Target, an acyl-CoA N-acyltransferase: MKVIQYDSKYKKDFIDFNKAWILKYFGTLEEEDYEIFGQIEEIIEHGAMIFFAIENDIALATCMVKPIDNNNTWEICKLASNEYKNHKGCGTAVFETAMNYAIEHGAKRIFLVTNSILKPAIHIYEKYGFTEYIPKECGYSRVDVAYEKFIE

Starting binder, a nanobody: QVQLQESGGGLVQPGGSLRLSCAASGRIFSNSLMSWFRQAPGKEREFVATAYSKYDAEFYADSVQGRFTVSRDNAKNTVYLQMNSLKPEDTAVYYCAITQYGPGYSVKKYWGQGTQVTVSS

Predicted complex (target, then binder):
Amino acid sequence: MKVIQYDSKYKKDFIDFNKAWILKYFGTLEEEDYEIFGQIEEIIEHGAMIFFAIENDIALATCMVKPIDNNNTWEICKLASNEYKNHKGCGTAVFETAMNYAIEHGAKRIFLVTNSILKPAIHIYEKYGFTEYIPKECGYSRVDVAYEKFIE
Amino acid sequence: QVQLQESGGGLVQPGGSLRLSCAASGRIFSNSLMSWFRQAPGKEREFVATAYSKYDAEFYADSVQGRFTVSRDNAKNTVYLQMNSLKPEDTAVYYCAITQYGPGYSVKKYWGQGTQVTVSS
């Protein structure tokens, strides 16, 4: 298993893996989901990156990281796994790689927003030293908790 | 702690190649990132490439993608940068860096002294 940067060969996998958990747990996509899925190449051109865990040319997990301001704040989002071909640690691998990417690009703060029902993902965040906080505002109605890490 | 020594810089004509090496000493963790940055005169230091062997992962800046290759020898704690198809715009001091994680995934970054690469006729 290896982790690669965005390749358009796996664009559909990124969209499908994320649609699967969003629909399973929340029943609908939101406006911000459609905006991201409809603008992937534009978002990457402006500094974001998508990672895939790959084995035998099959995507197993994916994660996006993006800069959100001029103060070196980065967001990790769209962490998802292949429901049918999943290996232990693939979600961790893409998350760690996304975090490393932000750090190498000068991140001072990395955050994410999520829902407390998503326990496997939350265990990943806590493992990597992210700490919980309650978001004041968010573009997703499904969000009830956030996690953040400061880079010293 | 961790100490880094770059080598392999020099003067080369446009279209030429150079291979940089960076040897690290001290306690190097298996989950460390070994990276190359560069700084041209009057510019900020910029990311070039990184190697992360845990997931066989390599990242490149857009400006060097397809021309530069980063690789890592974990037994020797050495990272390499193979630079092909060099352009005058690649002229810079190249810095080796290691990023590794302490308790709670606290970030530690270590820098080498740099090696000069000059691409000119």

The site was a mostly helical face carrying Glu96, Asn100 and Glu104, flanked by the target's N-terminal strand and a hydrophobic patch of Met99, Ile103 and Ile151. The binder's CDR2 covered the strand and Glu96, CDR3 covered the patch, and polar groups from CDR1 and CDR3 met Glu104. Numbering is sequential along each chain.

Every structure and every effect on binding here was computed, not measured. Each trial modified the best design so far, the reference, which at first was the starting nanobody.

Trial 1 introduced Y52W, K54R and D56G into CDR2, and the predicted outcome was a decline in binding. Binder Trp52 lay against target Glu96, Thr97 and Asn100 but lost the tyrosine's hydrogen bond to Glu96, while Arg54 kept the salt bridge and position 56 stayed peripheral. The lost bond may have outweighed both the extra packing and a new hydrogen bond from binder Thr50 to target Glu104. The reference stood.

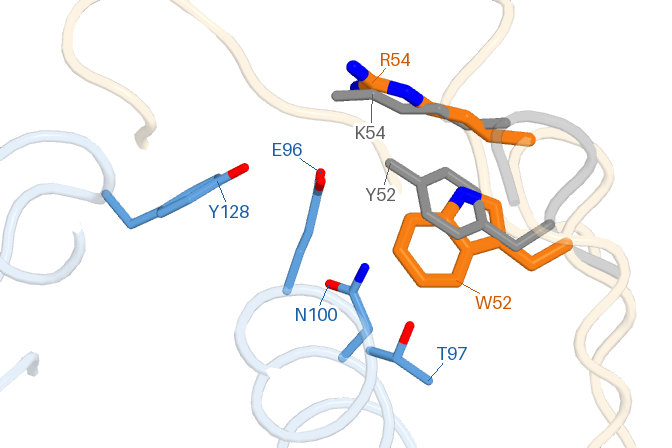
Y52W and K54R, with old side chains gray, new ones orange, and target Glu96, Thr97, Asn100 and Tyr128 blue. These views use one predicted model apiece and draw its polar contacts as dashes; a bond that most other predictions lack is treated as absent in the text.

In trial 2, Y52L, F59L and Y101N appeared to compromise predicted binding severely. The variant could not be placed reliably, so only the old contacts offered clues. Leu52 lacked the hydroxyl for target Glu96, and Asn101 was probably too small to replace the CDR3 tyrosine, which covered target Met99 and Ile103 and hydrogen-bonded to Asn100.

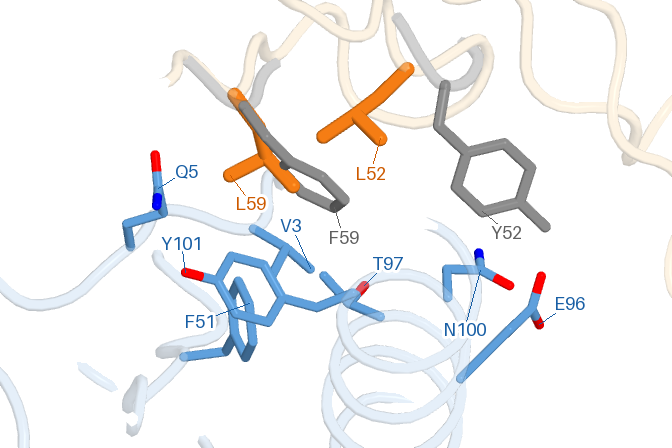
F59L and Y52L on the reference pose, near target Gln5, Phe51, Glu96 and Thr97.

With T50R, D56S and Y101E introduced in trial 3, predicted affinity fell sharply and no dependable complex emerged. Binder Glu101 would have put a charge against the hydrophobic patch. Arg50 might have paired with target Glu104, but might equally have crowded it.

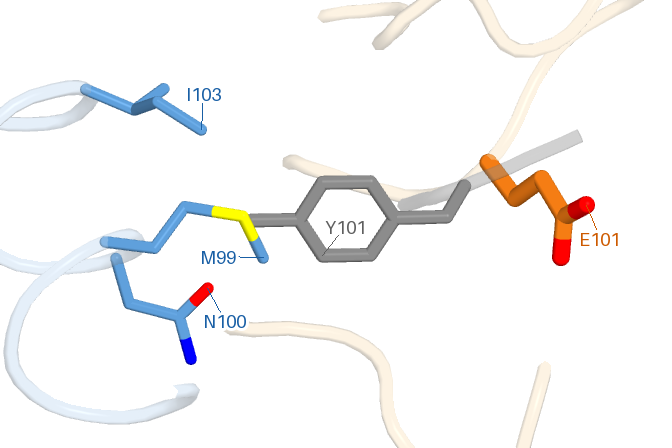
Y101E on the reference pose, with target Met99, Asn100 and Ile103.

The prediction for trial 4, with Y55H, F59Q, G104R and K109R, was much worse binding. Binder Tyr55 had rested on target Met1, Val3 and Ala93 while hydrogen-bonding to Glu96, and Phe59 had met target Phe51 and Tyr101. Smaller, more polar replacements plausibly loosened both CDR2 footholds, although the new geometry was uncertain.

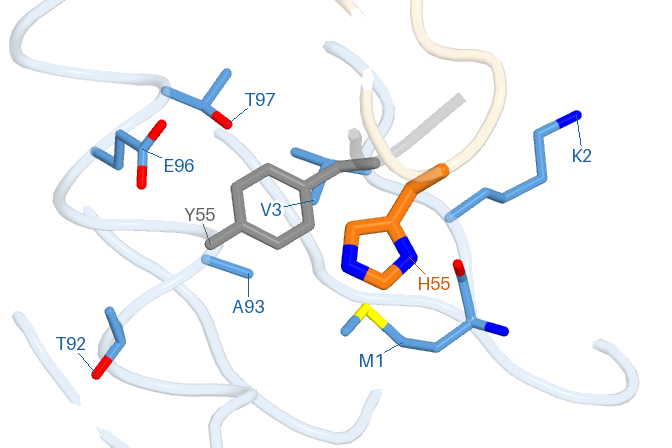
Y55H on the reference pose, near target Met1, Val3, Ala93 and Glu96.

Trial 5 made the substitutions S35I, Y101L and Y105W, and the computed result was a steep decline, with no clear binding mode. Binder Ile35 could not reproduce the serine's hydrogen bond to target Glu104, nor Leu101 the tyrosine's to Asn100. Trp105 may also have fitted poorly where the tyrosine had met target Lys127 and Tyr128.

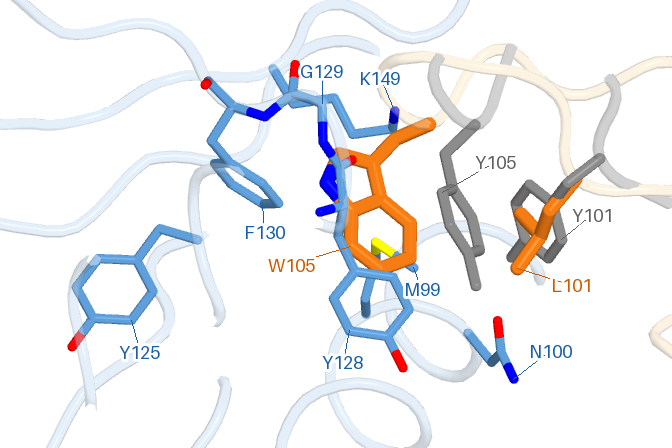
Y105W and Y101L on the reference pose, near target Met99, Asn100, Tyr128 and Lys149.

In trial 6, L33Q, S35T, K54R and Y105L appeared to weaken modelled binding greatly, leaving the orientation unresolved. Losing the binder's aromatic ring beside target Lys127 and Tyr128 was one possible cause, and disturbing the CDR1 contacts around target Asn100 and Glu104 was another.

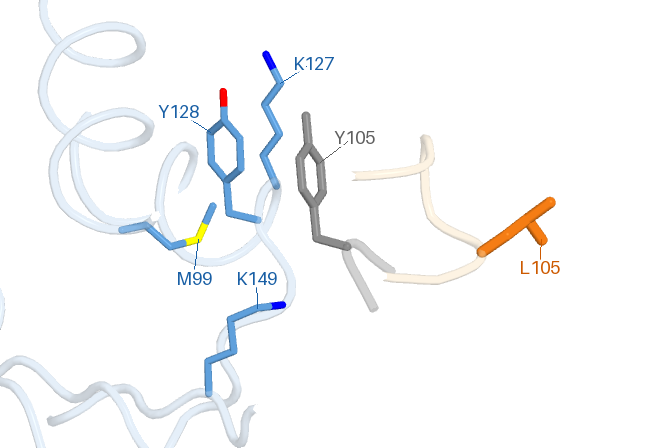
Y105L on the reference pose, with target Met99, Lys127, Tyr128 and Lys149.

With T99H, Y101Q and G104W placed in CDR3 in trial 7, expected affinity dropped steeply. There was no trustworthy structure to inspect, but the substitutions removed the threonine that bonded to target Glu104, took the ring off Met99 and Ile103, and added bulk where a glycine had skimmed the target.

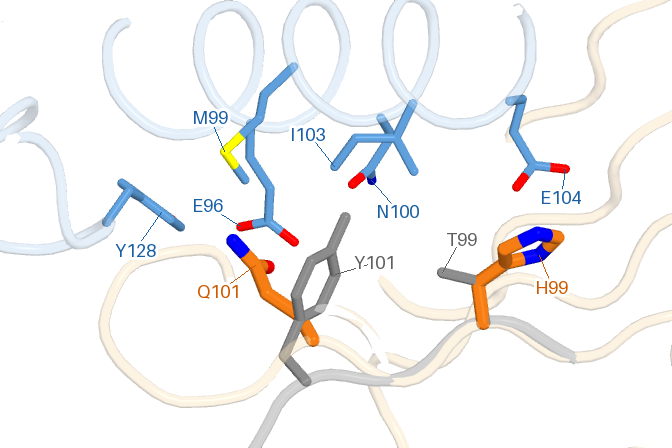
Y101Q and T99H on the reference pose, near target Met99, Asn100, Ile103 and Glu104.

For trial 8, Y52A, A57V and F59H, the forecast was far weaker binding, without a settled pose. Binder Ala52 could not hydrogen-bond to target Glu96, and His59 was perhaps too polar for the surface around target Phe51.

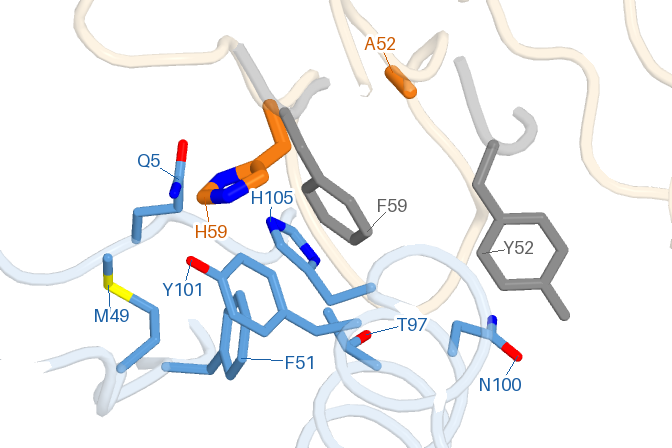
F59H and Y52A on the reference pose, near target Gln5, Phe51, Thr97 and Tyr101.

Trial 9 brought in Y52I, E58L, Y105D and V107A, and the outcome was a large predicted loss. The binder's placement was uncertain, but it had again given up a hydroxyl directed at target Glu96. Its Asp105 and Ala107 would also have offered less nonpolar surface to target Tyr128, Ile103 and Ile151.

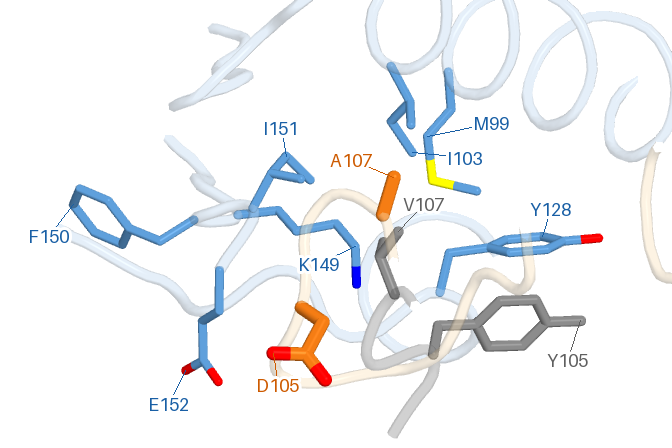
Y105D and V107A on the reference pose, near target Ile103, Tyr128, Lys149 and Ile151.

In trial 10, L33F, D56E, F59M and G104L appeared to damage computed binding badly. No reliable arrangement emerged, and the old contacts did not readily explain why. Binder Leu104 may have been too large for the space beside target Tyr128, Gly129 and Lys149.

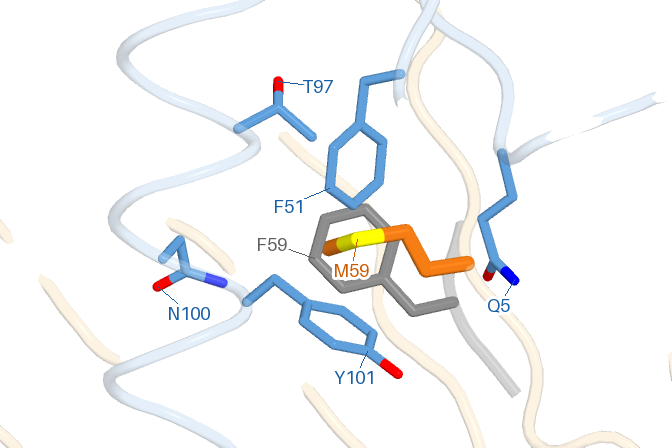
F59M with target Gln5, Phe51, Thr97, Asn100 and Tyr101.

With Y52W, K54R and A57L introduced in trial 11, predicted affinity fell far and the pose became unreliable. Trial 1 had shared the first two substitutions and suffered less, with D56G in place of A57L. Perhaps binder Trp52 and Leu57 competed for room. The starting design remained the reference.

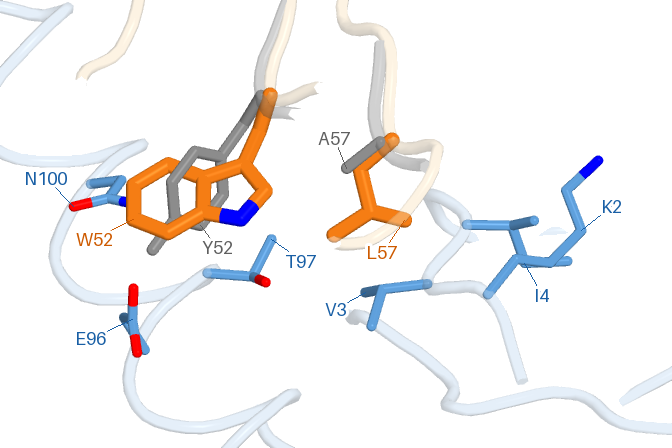
Y52W and A57L on the reference pose, near target Val3, Glu96, Thr97 and Asn100.

The prediction for trial 12, with E58L, F59L and G104A, was better binding. Binder Ala104 made a backbone hydrogen bond to target Lys149, which the glycine had only grazed, possibly because alanine steadied the loop. Leu59 kept target Gln5, Phe51 and Thr97 but lost target Tyr101, and position 58 remained marginal. Elsewhere, binder Asp56 settled against target Lys2, the Tyr60 backbone bonded to Gln5, and binder Tyr101 added packing against Asn100. No substitution could be credited alone, and all three passed into the new reference.

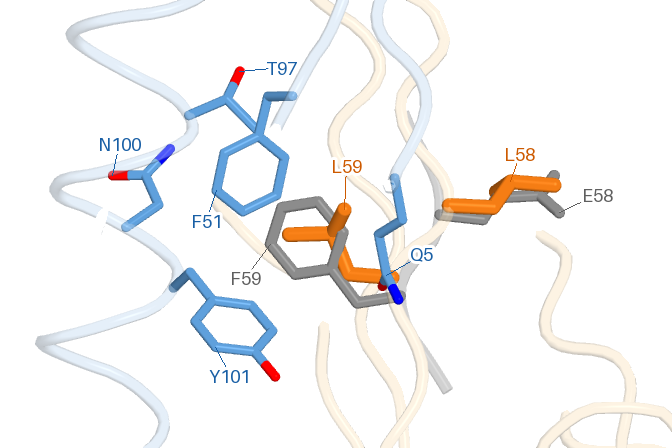
F59L and E58L with target Gln5, Phe51, Thr97, Asn100 and Tyr101.

Trial 13 applied L33Y, D56N, A57L and the reversion L58E, and the predicted outcome was an improvement. Binder Tyr33 retained the packing against target Asn100 and added a hydrogen bond to Glu96, which leucine could not make. Leu57, this time alongside Tyr52, filled out against target Val3 and Thr97, while positions 56 and 58 kept their contacts. These gains apparently outweighed the loss of the Lys54 salt bridge and Tyr52 packing at target Glu96, and of Leu59's contact with Thr97. This variant became the reference.

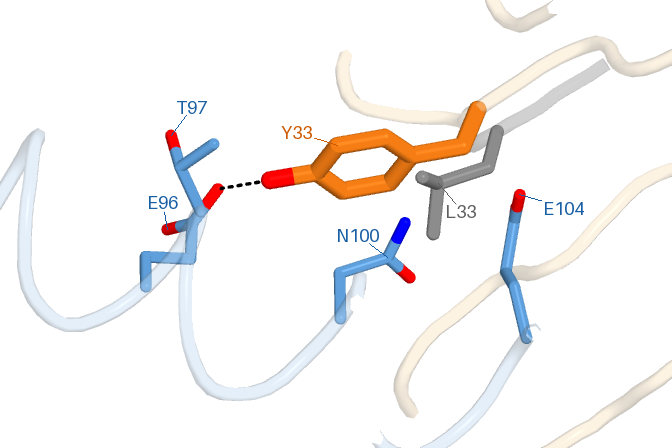
L33Y with target Glu96, Thr97, Asn100 and Glu104.

In trial 14, Y33N, E58L and Y101R appeared to undermine predicted binding severely, and no convincing complex formed. Binder Asn33 was probably too short to reach target Glu96, and Arg101 would have brought a charge to Met99 and Ile103.

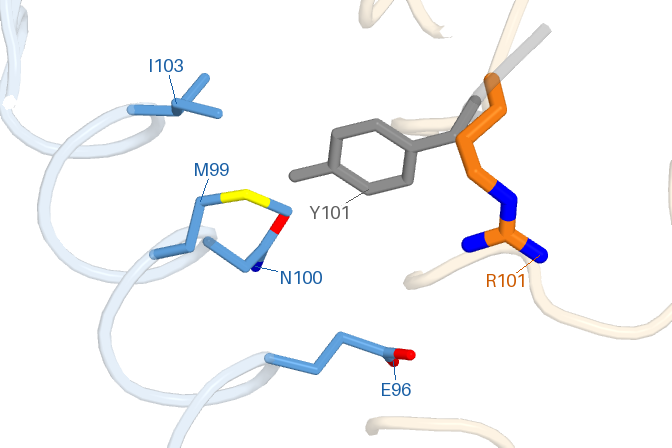
Y101R on the reference pose, with target Glu96, Met99, Asn100 and Ile103.

With Y33A, N56D and A104G introduced in trial 15, computed affinity fell sharply and the placement was again doubtful. Binder Ala33 gave up both ring and hydroxyl, while Gly104 may have loosened the backbone bond to target Lys149. The reference was kept.

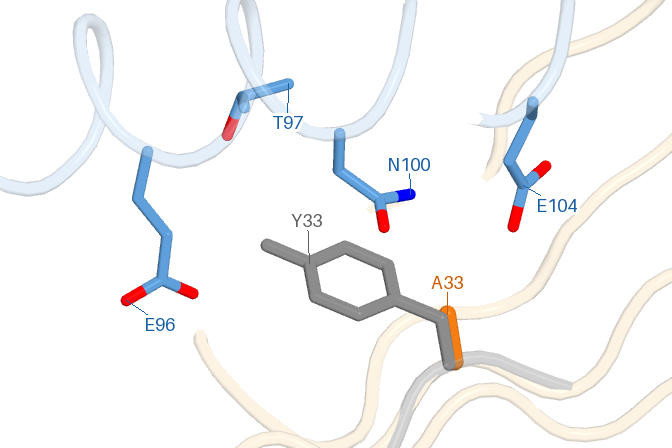
Y33A on the reference pose, with target Glu96, Thr97, Asn100 and Glu104.

The best design came from trial 13 and carried L33Y, D56N, A57L, F59L and G104A. Its interface was confidently modelled, and it was predicted to bind far better than the starting nanobody.

Final sequence: QVQLQESGGGLVQPGGSLRLSCAASGRIFSNSYMSWFRQAPGKEREFVATAYSKYNLELYADSVQGRFTVSRDNAKNTVYLQMNSLKPEDTAVYYCAITQYGPAYSVKKYWGQGTQVTVSS

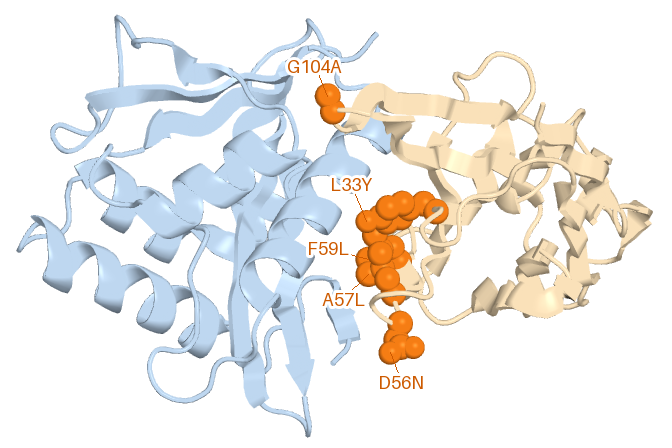
The whole final complex, with the target pale blue, the binder pale orange and side chains that differ from the start as orange spheres.

The predictions favored a binder that met the target's glutamates with hydroxyls: Tyr33, Tyr52 and Tyr55 for Glu96, and the small Ser35 and Thr50 for Glu104. Neither starting salt bridge survived. They also favored binder leucines at 57 and 59 along the target's N-terminal strand, binder Tyr101 and Val107 over the hydrophobic patch, Tyr105 against target Lys127 and Tyr128, and a compact alanine at 104 beside target Lys149.

On this evidence, I would avoid replacing binder Tyr52, Tyr55, Tyr101 or Tyr105, making position 59 polar, or putting a large side chain at 104. Every variant that did so was predicted to bind worse, although the substitutions always came in groups, so each individual preference remains an inference.